Designing a minibinder for a DUF4102 domain-containing protein

The target is a DUF4102 domain-containing protein from Alphaproteobacteria.

Target sequence: MNRQFEIVGKSGARYRYTALEEDRFLPPAGANFVIARLTKEGPTVVYAGETDNLANQTWRKTLEKARETYRDAAVLTRLNVTRAVREAERVDLVAQHQPPLNG

Starting binder sequence: SEMALDELRALARLARAFVERGKPEFAAIFLEELDYQINEAFRRGLLTREEFEGLTRAYRGVARMHRRAVRAKRQ

Structure prediction before any mutation:
Amino acid sequence: MNRQFEIVGKSGARYRYTALEEDRFLPPAGANFVIARLTKEGPTVVYAGETDNLANQTWRKTLEKARETYRDAAVLTRLNVTRAVREAERVDLVAQHQPPLNG
Amino acid sequence: SEMALDELRALARLARAFVERGKPEFAAIFLEELDYQINEAFRRGLLTREEFEGLTRAYRGVARMHRRAVRAKRQ
Repeated sequence: MNRQFEIVGKSGARYRYTALEEDRFLPPAGANFVIARLTKEGPTVVYAGETDNLANQTWRKTLEKARETYRDAAVLTRLNVTRAVREAERVDLVAQHQPPLNG
Repeated sequence: SEMALDELRALARLARAFVERGKPEFAAIFLEELDYQINEAFRRGLLTREEFEGLTRAYRGVARMHRRAVRAKRQ
């Protein structure tokens, strides 16, 4: 069972993310993803993104790039099928966590 | 809110579609997320009580379909 973490946005919303520590089925559906360092106190978000098809694994290039700076970085995902929701949640996380790799 | 309601309905429809297509392993992922997100959206005041109750019924319906599909695949 993959580890699950709640990541809080600027709005106060609690978003549940699942770490990809083991190969699991990746449905062909929209998702948000974060690149985070997983500490004992929880994830430290270094990038917040989204994809319209998680099965395409577009997050792999982002993870590889993030690991150039944060070697312990991991990917966490959260299914969200509508683009409006994915963008709103991404913006909410960026506002709260100011991930260094988002800009 | 309309955006939250639309997302949750889309999750339910996609979970149902995966069950109907013989992909219960994918449906399980959507069902777990749907249950959590319905309750979170209601807690945040993004759903009326009627909307919450309707989504909960949809979730339970898909969950029953999923259980049947899992049992059928064991054979």

All structures here, and all judgements of whether binding rises, falls or holds, are computed rather than measured.

Does p.Tyr36Glu strengthen, weaken or preserve binding relative to the starting design, which serves as the reference? It weakens it greatly, by this prediction. Tyr36, on the binder's second helix, hydrogen-bonds to target Glu6 and rests against target Arg16. With glutamate there, the candidate has no reliably modelled binding position. Losing the ring and bringing a negative charge near Glu6 could both contribute.

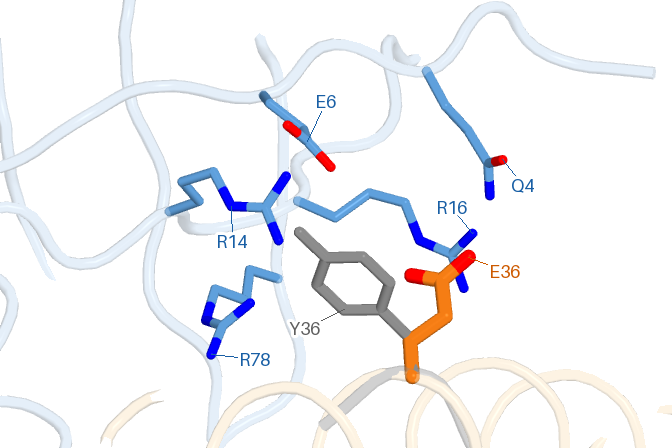
Substitution p.Tyr36Glu is laid onto the reference pose, with the old side chain gray, the new one orange and target residues, including Glu6 and Arg16, blue. Only one of the repeated predictions is pictured each time, with dashes for its possible hydrogen bonds; the text follows the consensus of the predictions, so the two can differ.

Is p.Phe18Ile tolerated without loss of affinity? No, predicted affinity falls steeply. Phe18, on the binder's first helix, lies against Pro28 in a target loop, and the isoleucine candidate cannot be placed with confidence. Aromatic rings stack well on proline, and a shorter, branched side chain probably cannot replace that flat face.

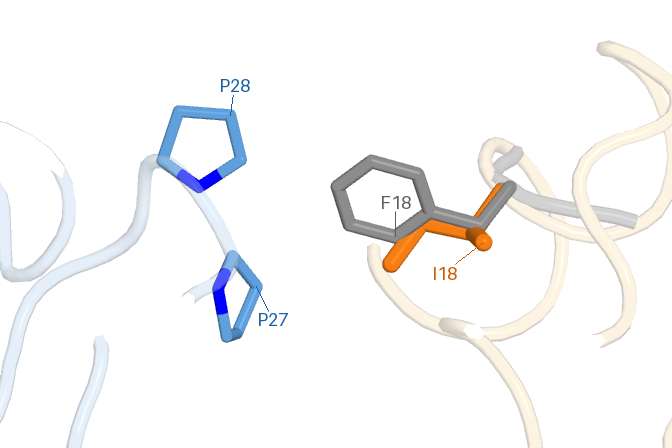
Substitution p.Phe18Ile is overlaid on the reference pose beside target Pro27 and Pro28.

What verdict does p.Phe30Gln earn? Very unfavourable; computed binding drops sharply. From the second helix, binder Phe30 sits against a nonpolar patch formed by target Pro27, Ala29 and Leu79. Glutamine yields no convincing complex, plausibly because its polar amide is costly to bury there.

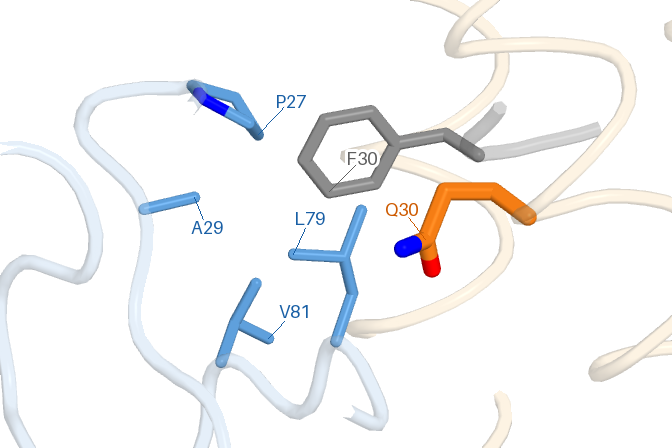
Substitution p.Phe30Gln is shown with target Pro27, Ala29, Leu79 and Val81.

Would the p.Glu7Tyr candidate bind more weakly than the reference, or more strongly? Far more weakly, according to the prediction. Glu7, on the binder's first helix, contacts target Asn80, Val81 and Val85, and hydrogen-bonds to the backbone of Val81 and Thr82 and to the Thr82 side chain. Tyrosine leaves the binding position uncertain. Its long, bulky side chain is probably unable to reproduce those bonds to the loop.

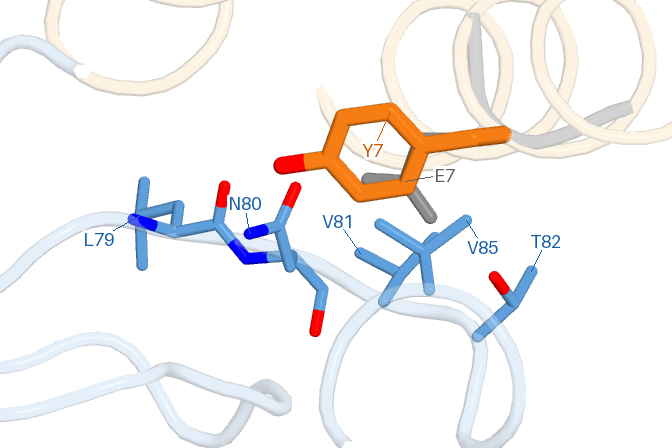
Substitution p.Glu7Tyr is laid onto the reference pose near target Asn80, Val81, Thr82 and Val85.

What is the best estimate for p.Glu32Ile: stronger, weaker or unchanged binding? Much weaker, as computed. Glu32, on the binder's second helix, only grazes target Gln4 and Arg16, yet isoleucine leaves no dependable complex. Such faint contacts hardly explain the size of the loss, although an acid may suit these polar surroundings better than a hydrocarbon.

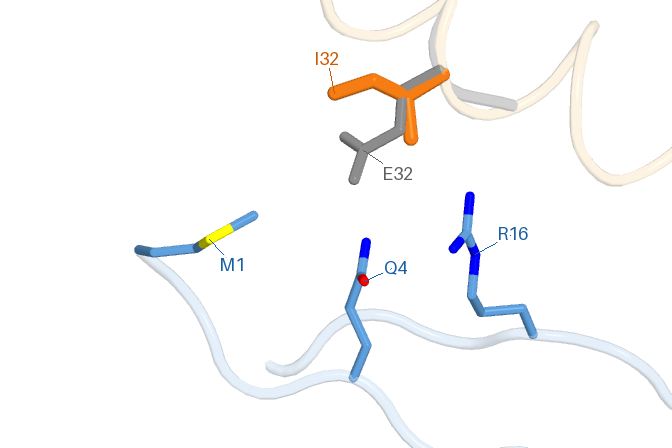
Substitution p.Glu32Ile is superimposed on the reference pose with target Met1, Gln4 and Arg16.

Can the binder take p.Glu40Gln and keep its affinity? No, a large loss is predicted. Binder Glu40, further along the second helix, just brushes Arg14 on a target strand. Glutamine gains a hydrogen bond to that residue's backbone, so the contacts do not account for the result. The negative charge may matter more than the added bond on this arginine-rich surface.

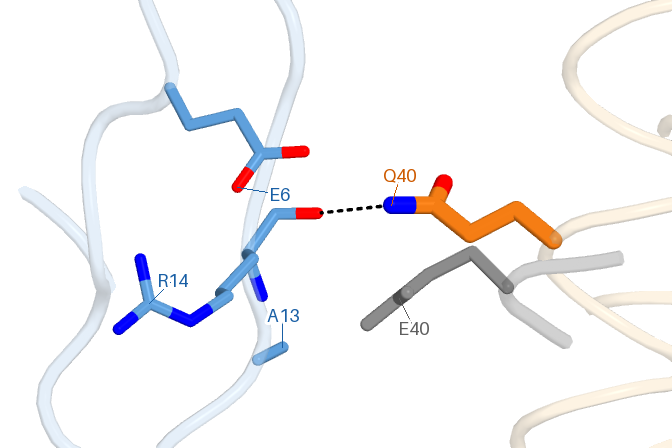
Substitution p.Glu40Gln appears with target Glu6, Ala13 and Arg14.

How should p.Met3Phe be judged? Unfavourably; modelled binding goes down. Met3, near the start of the binder's first helix, nestles against Ala84 and Val85 on a target helix, whereas phenylalanine only skims Val85. A rigid ring may fit this surface poorly. A salt bridge appears elsewhere, between binder Glu33 and target Arg78, but the candidate still falls behind.

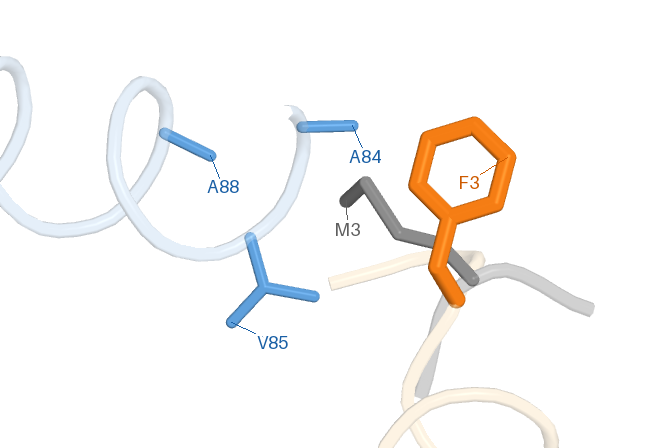
Substitution p.Met3Phe is drawn beside target Ala84, Val85 and Ala88.

Is the p.Glu40Asn candidate a weaker or a stronger binder than the reference? Weaker is the expectation. Like glutamate, asparagine makes only glancing contact with target Arg14. Elsewhere, binder Met3 loses its packing with target Ala84, binder Glu7 its packing with target Val81, and binder Gln37 its hydrogen bond to the backbone of target Leu79. As with glutamine, removal of the charge is a possible cause.

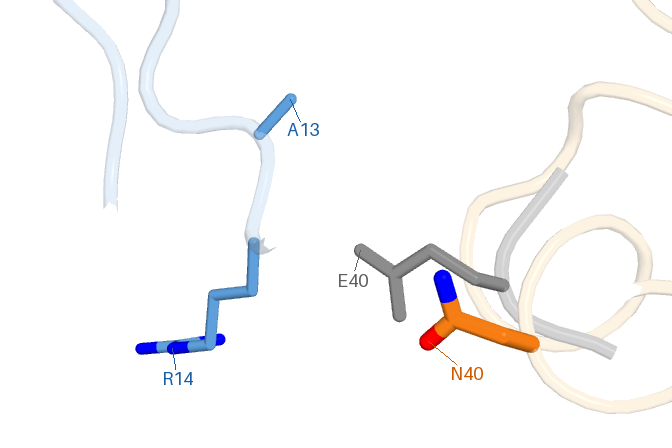
Substitution p.Glu40Asn is shown near target Ala13 and Arg14.

Does p.Glu33Arg raise, lower or maintain binding? It lowers it greatly, by this estimate. Glu33, on the binder's second helix, leans on target Leu79, and the arginine candidate finds no trustworthy placement. With target Arg16 and Arg78 nearby, exchanging an acid for a base probably turns attraction into repulsion.

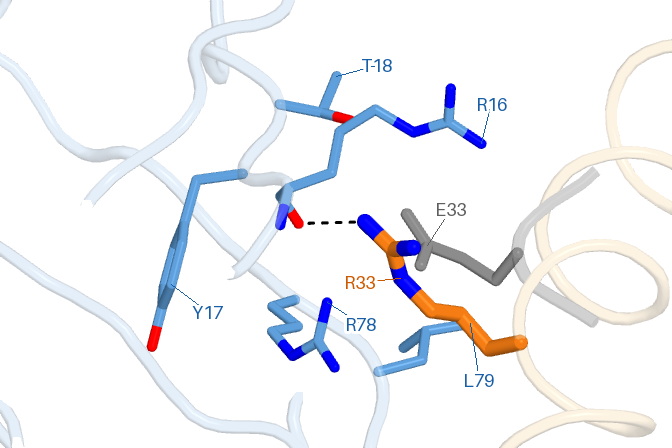
Substitution p.Glu33Arg is pictured with target Arg16, Arg78 and Leu79.

Does affinity survive p.Arg44Met? No, predicted affinity drops heavily. Arg44, on the binder's second helix, rests on target Ala13, and with methionine the complex is no longer confidently modelled. Methionine should also be able to lie against alanine, so this contact alone does not explain the loss.

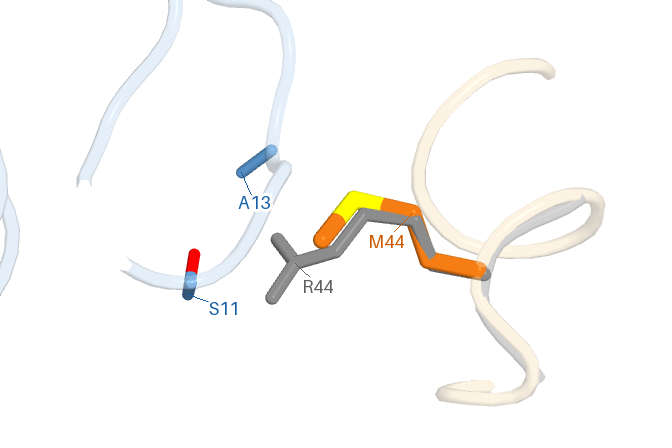
Substitution p.Arg44Met is laid onto the reference pose beside target Ser11 and Ala13.

What is the verdict on p.Glu40Lys? Strongly unfavourable; computed binding falls a long way. The light contact between binder Glu40 and target Arg14 gives way to a complex with no assured arrangement. Lysine reverses the charge that glutamine and asparagine remove, and together these candidates suggest that an acid is preferred here.

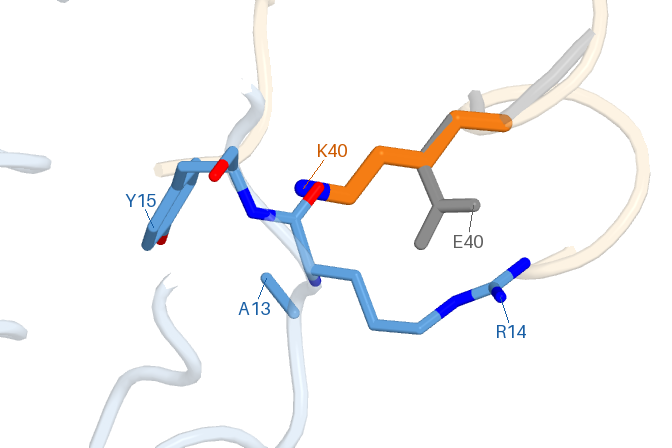
Substitution p.Glu40Lys is overlaid on the reference pose with target Ala13, Arg14 and Tyr15.

Would p.Glu32Asp make binding weaker than the reference's, or stronger? Stronger, as modelled. Where binder Glu32 scarcely reaches target Gln4 and Arg16, aspartate forms a salt bridge with Arg16 and also hydrogen-bonds to it through the binder's backbone. Binder Glu33 gains a salt bridge with target Arg78 as well. The shorter side chain seems to hold the same charge in a more useful place. This candidate becomes the reference, and Asp32 is carried forward.

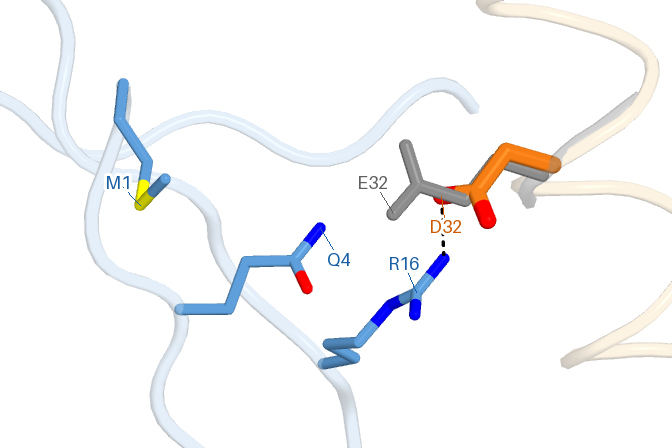
Substitution p.Glu32Asp is shown with target Met1, Gln4 and Arg16.

Is p.Glu7Asn expected to strengthen, weaken or preserve binding? It strengthens it, by this estimate. Binder Asn7 keeps glutamate's hydrogen bonds to target Thr82 and to the backbone of Val81 and Thr82, and adds a bond to target Asn80. Its packing shifts from Asn80 and Val81 to Thr82, while Val85 stays in contact. A compact amide, able both to donate and to accept hydrogen bonds, appears to suit this loop.

Elsewhere, binder Glu40 takes over from Glu33 as the salt-bridge partner of target Arg78, and Glu33 settles against target Leu79. The backbone bond from binder Asp32 to target Arg16 disappears, as does a close approach of like charges between binder Arg43 and target Arg14, so the gain may not be wholly local. This candidate, with Asn7 and Asp32, becomes the reference.

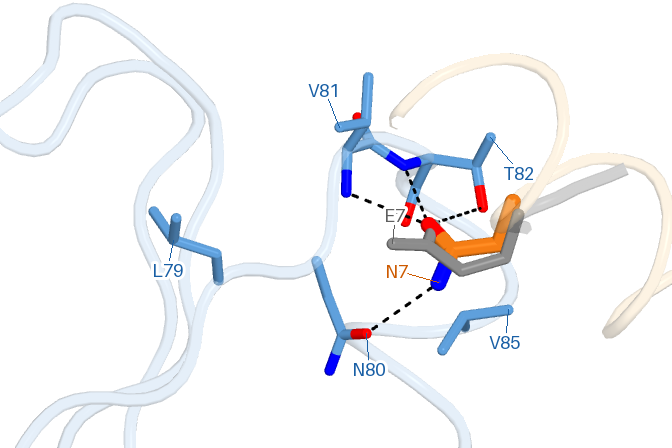
Substitution p.Glu7Asn appears among target Asn80, Val81, Thr82 and Val85.

Is p.Asn7His tolerated without a cost in affinity? Yes, predicted affinity is about unchanged. Histidine retains the hydrogen bonds to target Asn80 and the Val81 backbone, gives up those to Thr82, and lies against all of these residues and Val85. Binder Ala10 and Leu14 lose their packing with target Val81. Broader contact at position 7 may offset these losses, and the reference keeps Asn7.

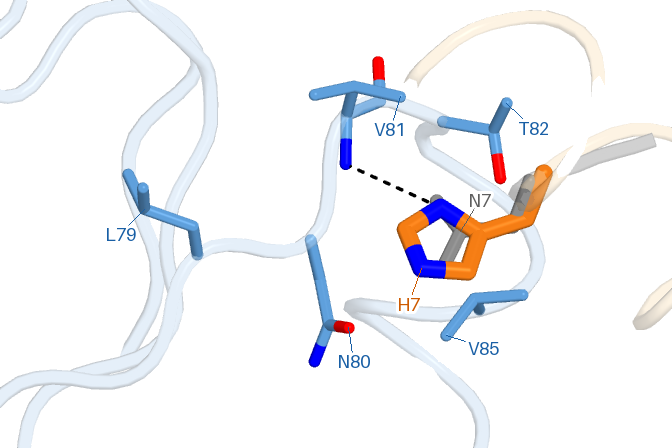
Substitution p.Asn7His is drawn with target Asn80, Val81, Thr82 and Val85.

What verdict fits p.Glu33His? Unfavourable; expected binding declines. In the current reference, binder Glu33 forms a salt bridge with target Arg16 and touches target Leu79. Histidine keeps the Leu79 contact but loses the bridge, which points to the value of the negative charge.

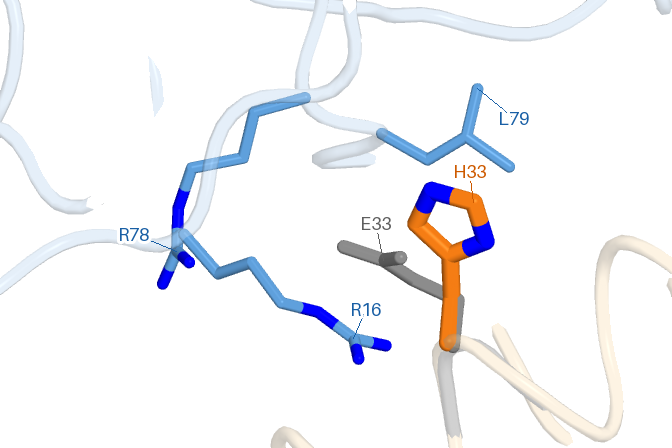
Substitution p.Glu33His is shown beside target Arg16, Arg78 and Leu79.

Would the p.Met3Val candidate bind less tightly than the reference, or more? Probably neither; the two are predicted to be roughly equal. Binder Met3 now rests on target Ala84, while valine makes only faint contact with Ala84 and Val85. Close packing here seems dispensable in this reference, so phenylalanine's earlier setback may reflect its bulk. Met3 stays.

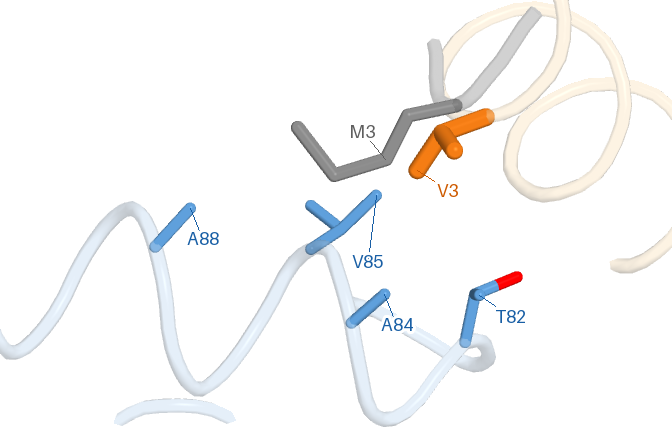
Substitution p.Met3Val is pictured near target Thr82, Ala84, Val85 and Ala88.

Does p.Glu33Trp improve, impair or preserve binding? It impairs it severely, by this prediction. Binder Glu33 pairs with target Arg16 and contacts target Leu79, but the tryptophan candidate has no credible modelled fit. Like arginine and histidine, tryptophan removes the acid, and its large ring system may also crowd the site.

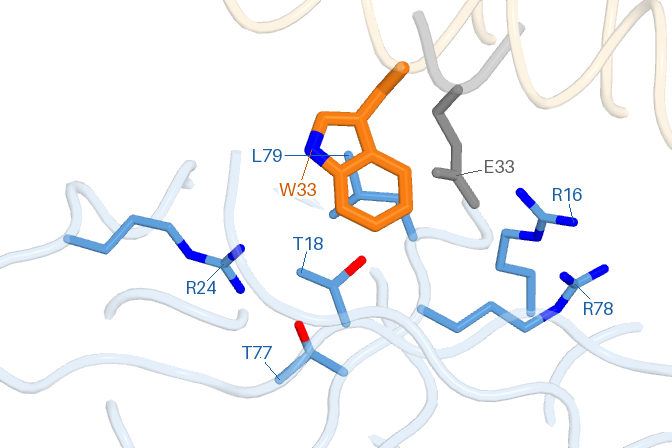
Substitution p.Glu33Trp appears with target residues including Arg16, Arg78 and Leu79.

Can p.Ala10Glu be made without losing affinity? Yes, computed affinity stays about level. Ala10, on the binder's first helix, touches target Val81, and glutamate keeps that contact while also reaching target Thr82. Its carbon chain may do the packing while its charge stays in water. With no clear gain, the reference keeps Ala10.

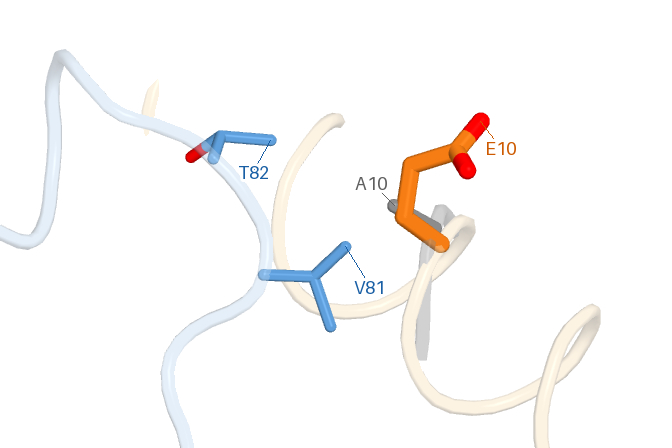
Substitution p.Ala10Glu is shown next to target Val81 and Thr82.

The highest-ranked candidate overall is p.Glu7Asn/p.Glu32Asp. It is predicted to bind far better than the starting design, and its interface is modelled with confidence.

Final binder sequence: SEMALDNLRALARLARAFVERGKPEFAAIFLDELDYQINEAFRRGLLTREEFEGLTRAYRGVARMHRRAVRAKRQ

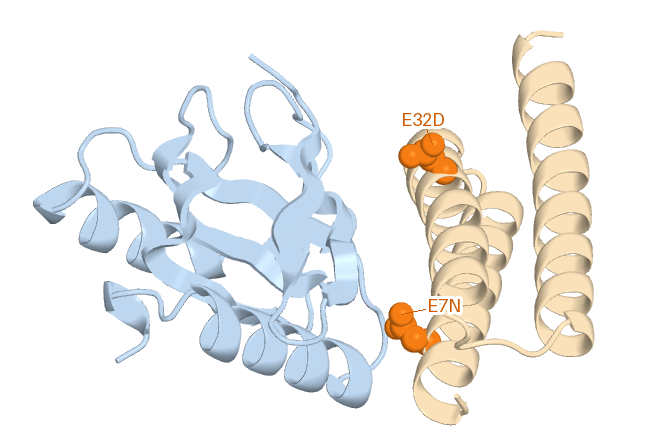
The whole final complex shows the target in pale blue and the binder in pale orange, with the side chains from p.Glu7Asn/p.Glu32Asp as orange spheres.

Against this target, the predictions favour aromatic side chains on the nonpolar loop surface. Binder Phe18 covers target Pro28, and binder Phe30 covers target Pro27, Ala29 and Leu79. Isoleucine at 18 and glutamine at 30 both fare very badly. Binder Phe26 on target Phe25, Pro27 and Pro28, and binder Leu11 and Leu14 on target Val81, extend the nonpolar contact, although no candidate tests them.

At the target loop from Asn80 to Thr82, the predictions favour a compact hydrogen-bonding side chain at binder position 7. Asparagine improves on glutamate, histidine does about as well as asparagine, and tyrosine is best avoided. Nearby positions are more forgiving: 10 accepts alanine or glutamate, and 3 accepts methionine or valine, though phenylalanine is disfavoured there.

Facing target Arg14, Arg16 and Arg78, the predictions favour acids on the binder's second helix, with aspartate at 32 and glutamate at 33 and 40. Every neutral or positive replacement tried at these positions lowers predicted binding. That preference is specific to these sites, since the same helix does far better with tyrosine than glutamate at 36, and with arginine than methionine at 44.